Biochemist: The design is a 72-residue minibinder against a CBS domain-containing protein from Pseudomonadota.

Target: MRVSEIMTRDVHLASPNDTITAVARQMAENDIGFMPVGDDDRLIGMITDRDIVVRGVADGMDPQARVADIMTTDVKYCFDDDEVDDVARNMGDIQVRRLPVVNHDKQLVGIVSLADAAREQPQMAGTGLKGVTEPGGSHNQSNRSG

Starting binder: SEEWIEYYRVIAKLLRRIGGEEAEDAFLRFVEKRPFFKDKEEARRLFFEAVGAEDAEEFDRKLEEFKRRVAS

Co-folded model of the target and the binder:
Amino acid sequence: MRVSEIMTRDVHLASPNDTITAVARQMAENDIGFMPVGDDDRLIGMITDRDIVVRGVADGMDPQARVADIMTTDVKYCFDDDEVDDVARNMGDIQVRRLPVVNHDKQLVGIVSLADAAREQPQMAGTGLKGVTEPGGSHNQSNRSG
Amino acid sequence: SEEWIEYYRVIAKLLRRIGGEEAEDAFLRFVEKRPFFKDKEEARRLFFEAVGAEDAEEFDRKLEEFKRRVAS
């Protein structure tokens, strides 16, 4: 099963030039906790409600502060043709609940949630397996050589 | 101004959505740096609701704890 079959295509995309106030309003109005940041359809960053609160508000930024000032530019993502099982495992390993989905031109095409990805697989909780393996191995998002 | 009031209102909504000690610390730090509203009692009510304080006394205690941590 491919990510494109379960991803949310109705994506609320932010611009790097948007104010954090405008983005915070969209998050509150639409009950969402993060937004990808795009420039001409290309994924260039990500901003979360925690980023706005912890980094923006705590640092005393005003309403005119821009998304570009606080967004994360080292963005983790998956491809729309990736396998859901692999993505769900990767999301668990890196402890993210939502992941931008791109095509091979790095254009944003959707968002996948761990809840949606996990629903396609019976999760055994994985606690027993996790207790043996530690995160000391290699961690790459979706770009692993076999 | 109205721009600042709207900013504070949406931030309070995000804080309630996030919750937890990290969000409370960020919000209380911001309150210390800048006035939130013209009416201080209304600002206190909005803030302790956002940070999950049960009443103004608990909110004041959290603010005092935060002040000590920032001063260190």
């Amino acid at each position: 099963m491919r990510v494109s079959e379960i991803m949310t295509r109705d994506v609320h995309l932010a611009s790097p030039n948007d104010t954090i106030t405008a983005v915070a309003r969209q998050m509150a109005e639409n009950d969402i906790g993060f937004m990808p940041v795009g420039d001409d359809d290309r994924l260039i960053g990500m901003i979360t409600d925690r980023d706005i609160v912890v980094r923006g508000v705590a640092d005393g930024m005003d309403p005119q502060a821009r998304v570009a000032d606080i967004m994360t530019t080292d963005v983790k993502y998956c491809f729309d043709d990736d396998e859901v099982d692999d993505v769900a495992r990767n999301m668990g390993d890196i402890q993210v609940r939502r992941l931008p989905v791109v095509n091979h031109d790095k254009q944003l095409v959707g968002i996948v949630s761990l809840a949606d990805a996990a629903r396609e697989q019976p999760q055994m909780a994985g606690t027993g397996l996790k207790g043996v393996t530690e995160p000391g191995g290699s961690h790459n998002q979706s770009n692993r050589s076999g | 101004s109205e721009e600042w009031i709207e900013y504070y209102r949406v931030i309070a909504k995000l804080l309630r959505r996030i919750g937890g000690e990290e969000a409370e610390d960020a919000f209380l730090r911001f309150v210390e740096k800048r006035p939130f509203f013209k009416d201080k009692e209304e600002a206190r009510r909005l803030f302790f609701e956002a940070v999950g304080a049960e009443d103004a006394e608990e909110f004041d205690r959290k603010l005092e704890e935060f002040k000590r941590r920032v001063a260190s």

How does it sit?

Structural biologist: Every structure and binding effect here is predicted by computation, with nothing measured. Binder helix 1 lays Y7, V10, I11, L14 and L15 across a largely hydrophobic target surface that includes I20, A24, I52, V53 and V57. Binder R17 forms salt bridges with target D31 and D49, while helix 2 brings E22 to target R50. This is our template, the best design so far, against which each variant is judged.

Biochemist: What does F30→Y do in helix 2?

Structural biologist: It is expected to hurt. Binder F30 rests against target V57, and the tyrosine variant has no reliable placement on the target. The added hydroxyl may be hard to accommodate in this template, but the contacts don't show why.

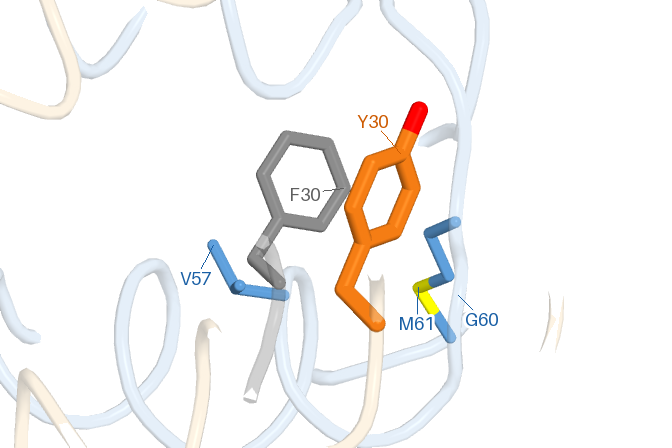
F30→Y near target V57, G60 and M61, with the old side chain gray, the new one orange and target residues blue. The close-ups each come from a single predicted structure, whose polar contacts are dashed; the text follows the consensus of the predictions, so the two can differ.

Biochemist: And I11→M, in helix 1?

Structural biologist: Predicted binding is about the same. Isoleucine touches only target V57, whereas the longer, flexible methionine also reaches I20, A24 and I52. The binder shifts, gaining a salt bridge from its R44 to target D59 but losing packing at its I18. Those changes may cancel, and the template stays.

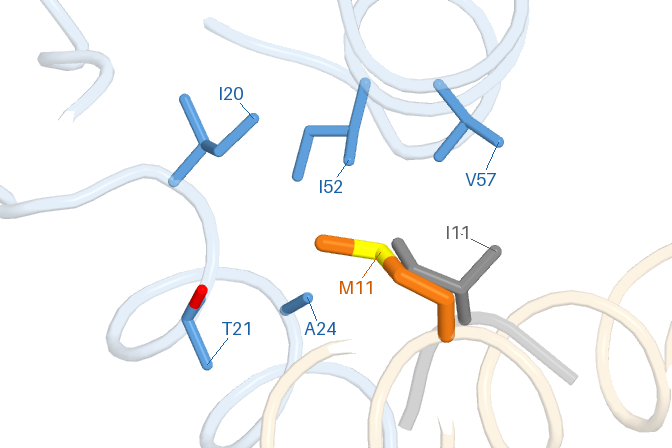
I11→M among target I20, A24, I52 and V57.

Biochemist: How about R17→Y/E22→Q?

Structural biologist: The pair is predicted to diminish binding, and the complex becomes uncertain. Binder R17 pairs with target D31 and D49 and hydrogen-bonds to the backbone of D31 and I32; binder E22 pairs with target R50. Neutral replacements cannot make those salt bridges, though either edit could be responsible.

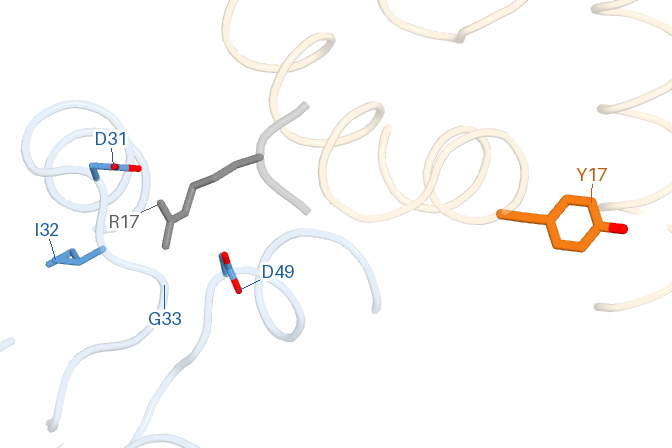
R17→Y, overlaid on the template's pose, beside target D31, I32 and D49.

Biochemist: What about Y7→F/L15→M?

Structural biologist: No real change in binding is expected, so neither edit is kept. Phenylalanine gives up the hydrogen bond to the backbone of target M61, but still meets target I20 and P63 and adds T21 and V57. Methionine covers target V53 as leucine does. The tyrosine's hydroxyl seems dispensable.

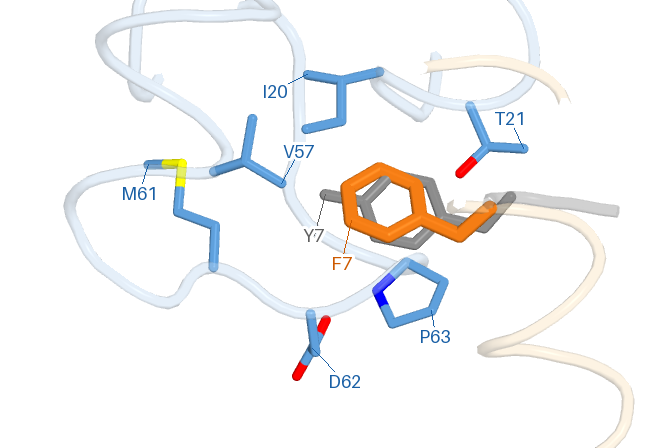
Y7→F with target I20, T21, V57, M61 and P63.

Biochemist: Suppose we take E3→L/L15→Q/F30→Y/K33→S.

Structural biologist: That variant scores below the template in the predictions, with no dependable binding mode. Leucine cannot keep binder E3's hydrogen bond to target Q64, and glutamine puts a polar group by target V53. Binder K33 only grazes target A58. Since F30→Y is unfavorable alone here, the other edits can't be judged.

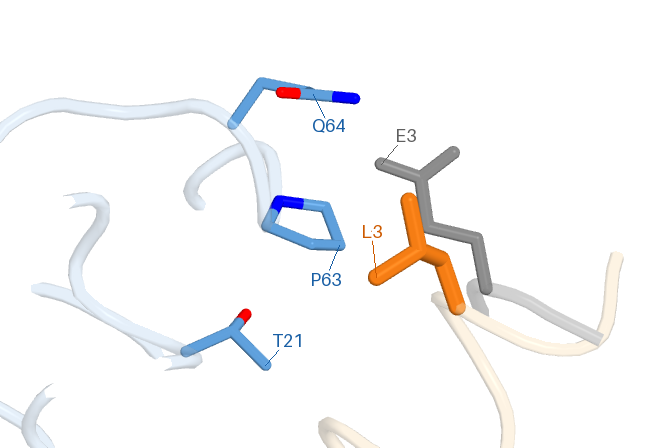
E3→L near target T21, P63 and Q64.

Biochemist: And Y7→H/L14→V?

Structural biologist: Together they are predicted to destabilize the complex, leaving its arrangement unclear. Binder L14 sits among target A24, D49, I52 and V53, which the shorter valine may struggle to reach. Histidine offers target I20 and P63 a smaller, more polar ring. Either could cost packing.

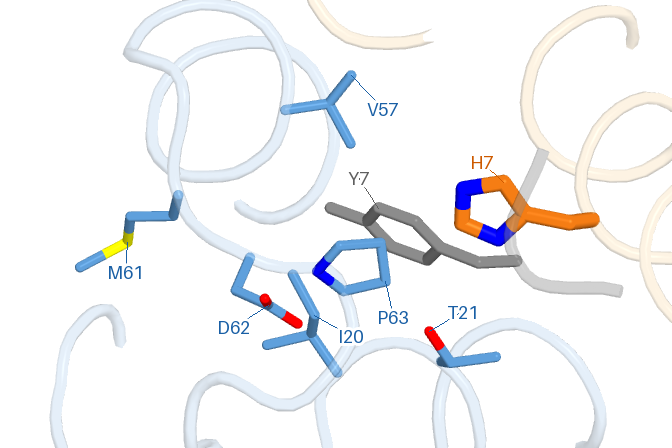
Y7→H beside target I20, M61, D62 and P63.

Biochemist: What happens with Y7→W?

Structural biologist: Predicted binding holds roughly level, and tyrosine stays. Tryptophan keeps target I20 and P63 and picks up T21 and I52, while losing D62 and the hydrogen bond to M61. There is apparently room for a larger ring, without a net benefit.

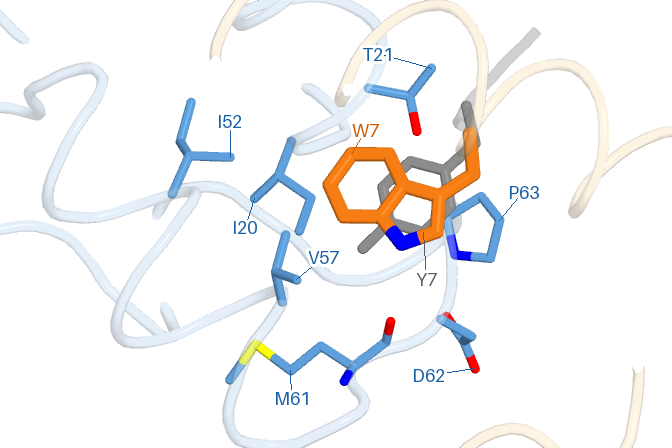
Y7→W among target I20, T21, I52 and P63.

Biochemist: Where does E3→A/Y7→F/K13→E/L15→P land?

Structural biologist: Its predicted binding is weaker, with no trustworthy pose. Alanine cannot hydrogen-bond to target Q64, and glutamate reverses the charge beside target A28. Proline replaces a leucine that contacts target V53 and could disrupt helix 1. That makes it a plausible culprit, but nothing isolates it.

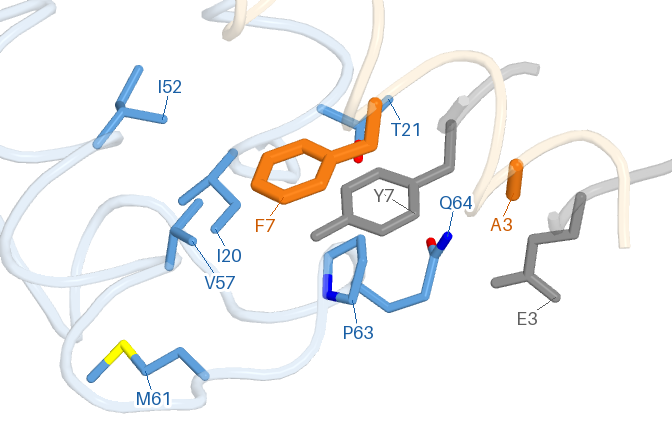
Y7→F and E3→A near target I20, M61, P63 and Q64.

Biochemist: And Y7→N by itself?

Structural biologist: It is expected to hurt, and the binder has no clear seat. Small, polar asparagine probably cannot cover target I20 and P63 as tyrosine does. With phenylalanine and tryptophan both tolerated, I infer that this position needs a large, mostly nonpolar side chain.

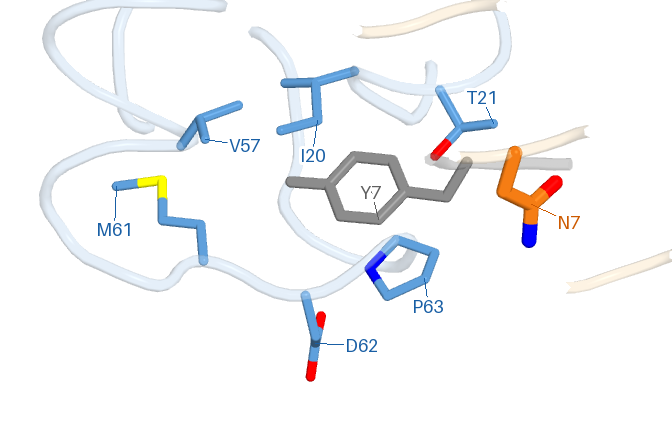
Y7→N, overlaid on the template's pose, near target I20, M61 and P63.

Biochemist: What of R17→F/E22→D?

Structural biologist: This pair is predicted to diminish binding, with the pose left unresolved. Phenylalanine cannot replace arginine's bonds to target D31, I32 and D49. Aspartate keeps the charge facing target R50 but has less reach. Losing arginine is the common thread with R17→Y/E22→Q, although binder E22 changes both times.

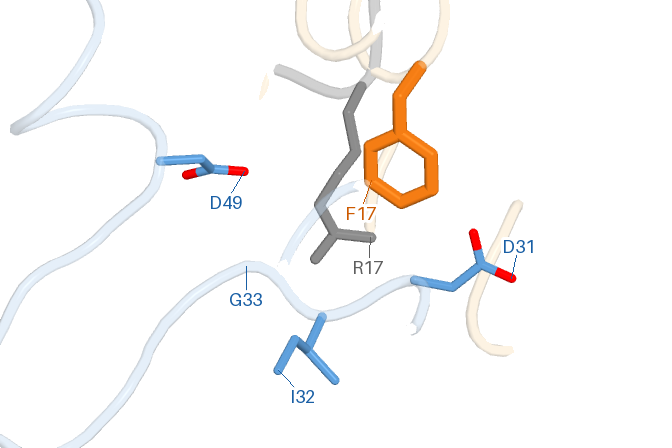
R17→F beside target D31, I32, G33 and D49.

Biochemist: How does I11→M/K40→P fare?

Structural biologist: It is predicted to boost binding and becomes the template. Methionine again extends from target V57 to I20, A24 and I52. As the binder shifts, its F27 meets target V57 and its R44 pairs with target D59, while its E22 loses the salt bridge to target R50.

Because I11→M alone makes little difference, proline seems to contribute, at least in combination. Yet binder position 40, in helix 3, has no lasting target contact before or after, so the contacts don't explain its role.

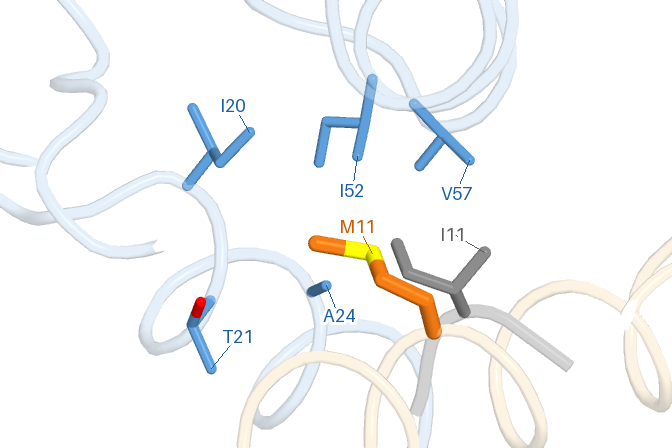
I11→M with target I20, T21, A24, I52 and V57.

Biochemist: From there, what does I18→Y/R34→S do?

Structural biologist: Predicted binding is far weaker, and no pose is convincing. Binder I18 lies against target D49, where a bulky ring may crowd the interface. Binder R34 is in a loop without a persistent target contact, but its replacement can't be ruled out as a cause.

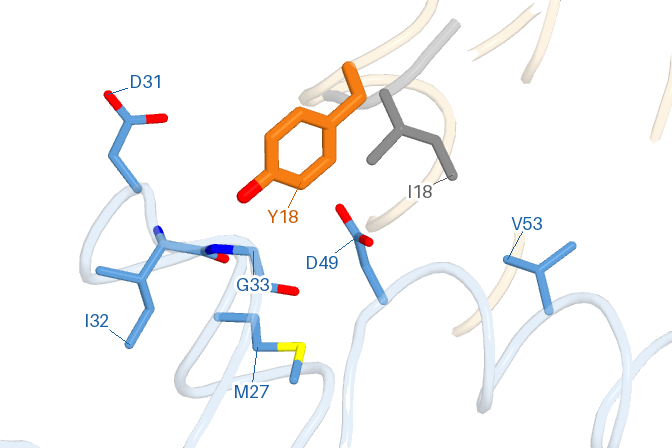
I18→Y, overlaid on the template's pose, near target D31, D49 and V53.

Biochemist: And V10→Y/A23→L/F30→Y/L63→I?

Structural biologist: The set is expected to help, and all four edits enter the template. Y10 keeps valine's contacts with target A24 and R25 but loses T21. Binder positions 23 and 30 have no consistent target contact, and I63 in helix 4 meets target R50 as leucine does. Binder K13 and L14 gain target A28 and A24, while binder D60 loses target R50.

No single edit can take the credit. Still, tyrosine at 30, unfavorable in the starting design, is accommodated here, so its effect appears to depend on its surroundings.

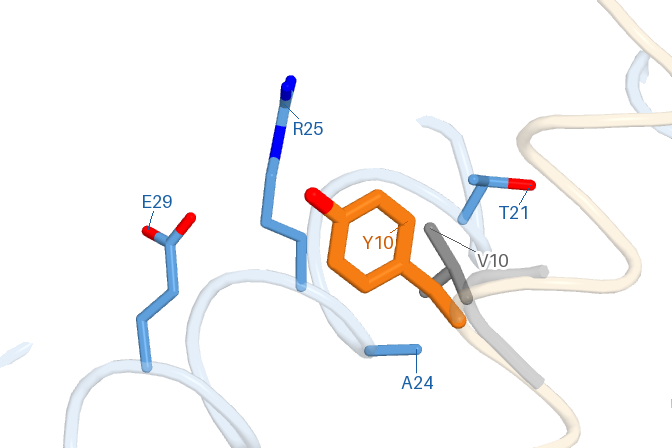
V10→Y beside target T21, A24 and R25.

Biochemist: What about F47→V, in helix 3?

Structural biologist: It is predicted to destabilize the complex severely, with no well-defined placement. Binder F47 spans target V53, V57 and A58. Valine is also hydrophobic but much smaller, so size probably matters for covering this patch.

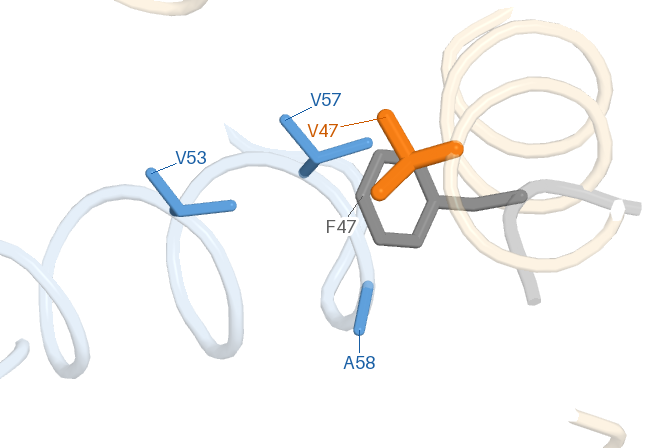
F47→V facing target V53, V57 and A58.

Biochemist: And E6→R/R34→M/F47→Q/A56→R?

Structural biologist: That is expected to hurt badly, and the pose is again uncertain. Glutamine removes the ring from the same patch, which might suffice, given F47→V. But arginine at 6 also turns a salt bridge with target R25 into possible repulsion. Binder R34 and A56 only brush target G60 and V54, and the effects can't be separated.

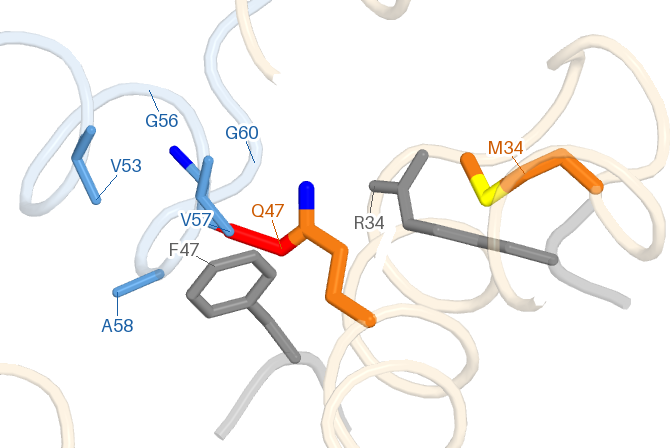
F47→Q and R34→M near target V53, V57, A58 and G60.

Biochemist: What does F59→Y do in helix 4?

Structural biologist: Predicted binding is stronger, so it joins the template. Either ring lies against target V53 and V54, and the contact changes are elsewhere. Binder Y30 now touches target V57 and hydrogen-bonds to the backbone of V57 and A58, while binder Y7 loses target I20, M61 and D62. The benefit may come from this readjustment, since the new hydroxyl shows no bond to the target.

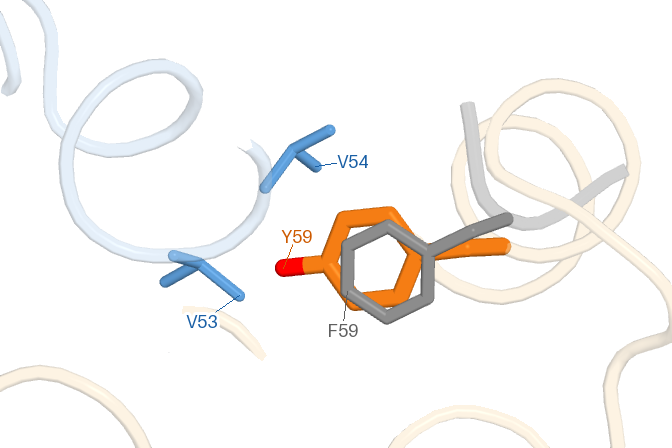
F59→Y beside target V53 and V54.

Biochemist: How about E6→Q/I18→R?

Structural biologist: It scores far below the template in the predictions, with no credible binding mode. Binder E6 now only skims target T21. Arginine at 18 might seem a natural partner for target D49, but binder R17 already fills that role. Along with I18→Y, this suggests poor tolerance for larger side chains, though neither edit appears alone.

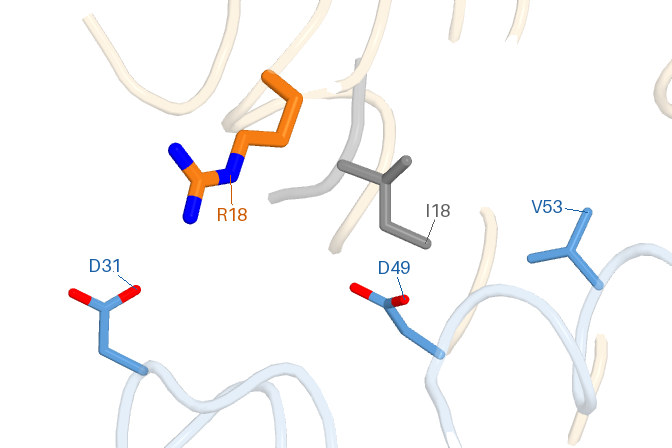
I18→R, overlaid on the template's pose, near target D31, D49 and V53.

Biochemist: And the reversion M11→I?

Structural biologist: It is predicted to diminish binding, so methionine stays. Isoleucine keeps target V57 but loses I20, A24 and I52. Binder F27 and Y30 also lose target V57, although binder Y7 regains target I20 and M61. Methionine's reach appears to pay off in this template, despite making little difference in the starting one.

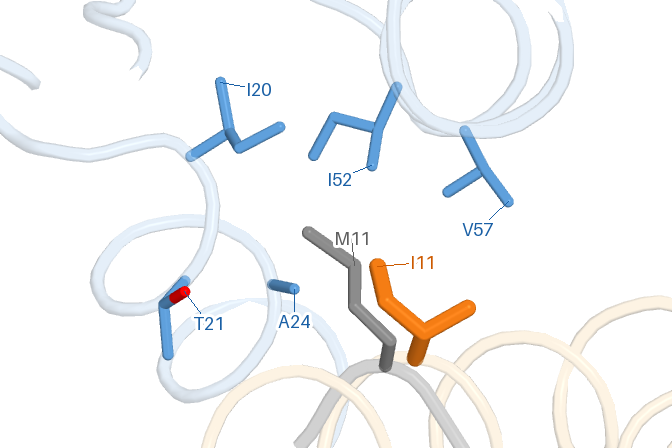
M11→I among target I20, A24, I52 and V57.

Biochemist: Which design comes out best overall?

Structural biologist: The one carrying V10→Y/I11→M/A23→L/F30→Y/K40→P/F59→Y/L63→I. Its predicted binding is far stronger than the starting design's, and its interface is modelled with confidence.

Final binder: SEEWIEYYRYMAKLLRRIGGEELEDAFLRYVEKRPFFKDPEEARRLFFEAVGAEDAEEYDRKIEEFKRRVAS

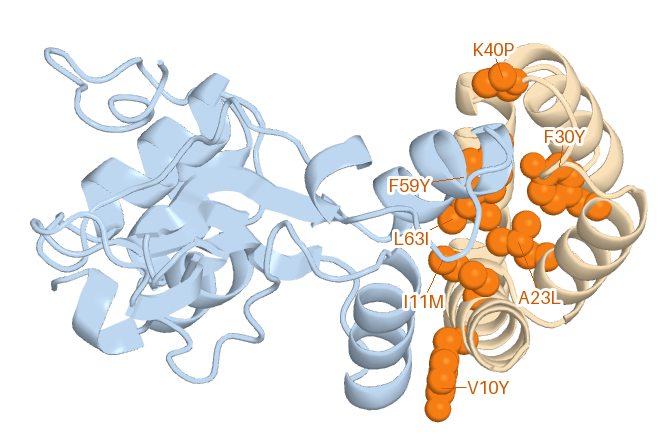
The final complex, with the target pale blue, the binder pale orange and side chains that differ from the start as orange spheres.

Biochemist: So what does this target want from a binder?

Structural biologist: The predictions favor broad hydrophobic coverage with polar bonds around it. On the binder, that means flexible M11 reaching target I20, A24, I52 and V57, with L14 and L15 alongside. It means a large ring at 47 over target V53, V57 and A58, tyrosine at 59 against target V53 and V54, and a large ring at 7 by target P63.

Around that core, the best model pairs binder R17 with target D31 and D49, binder R44 with target D59, and binder D60 with target R50. Binder Y30 hydrogen-bonds to the target backbone at V57, A58 and G60, though its value seems to depend on the rest of the design.

The predictions argue against shrinking the side chain at binder position 47 or making 7 small and polar. Less certainly, because these edits come with others, they disfavor replacing R17, shortening L14, enlarging I18 or putting proline in helix 1.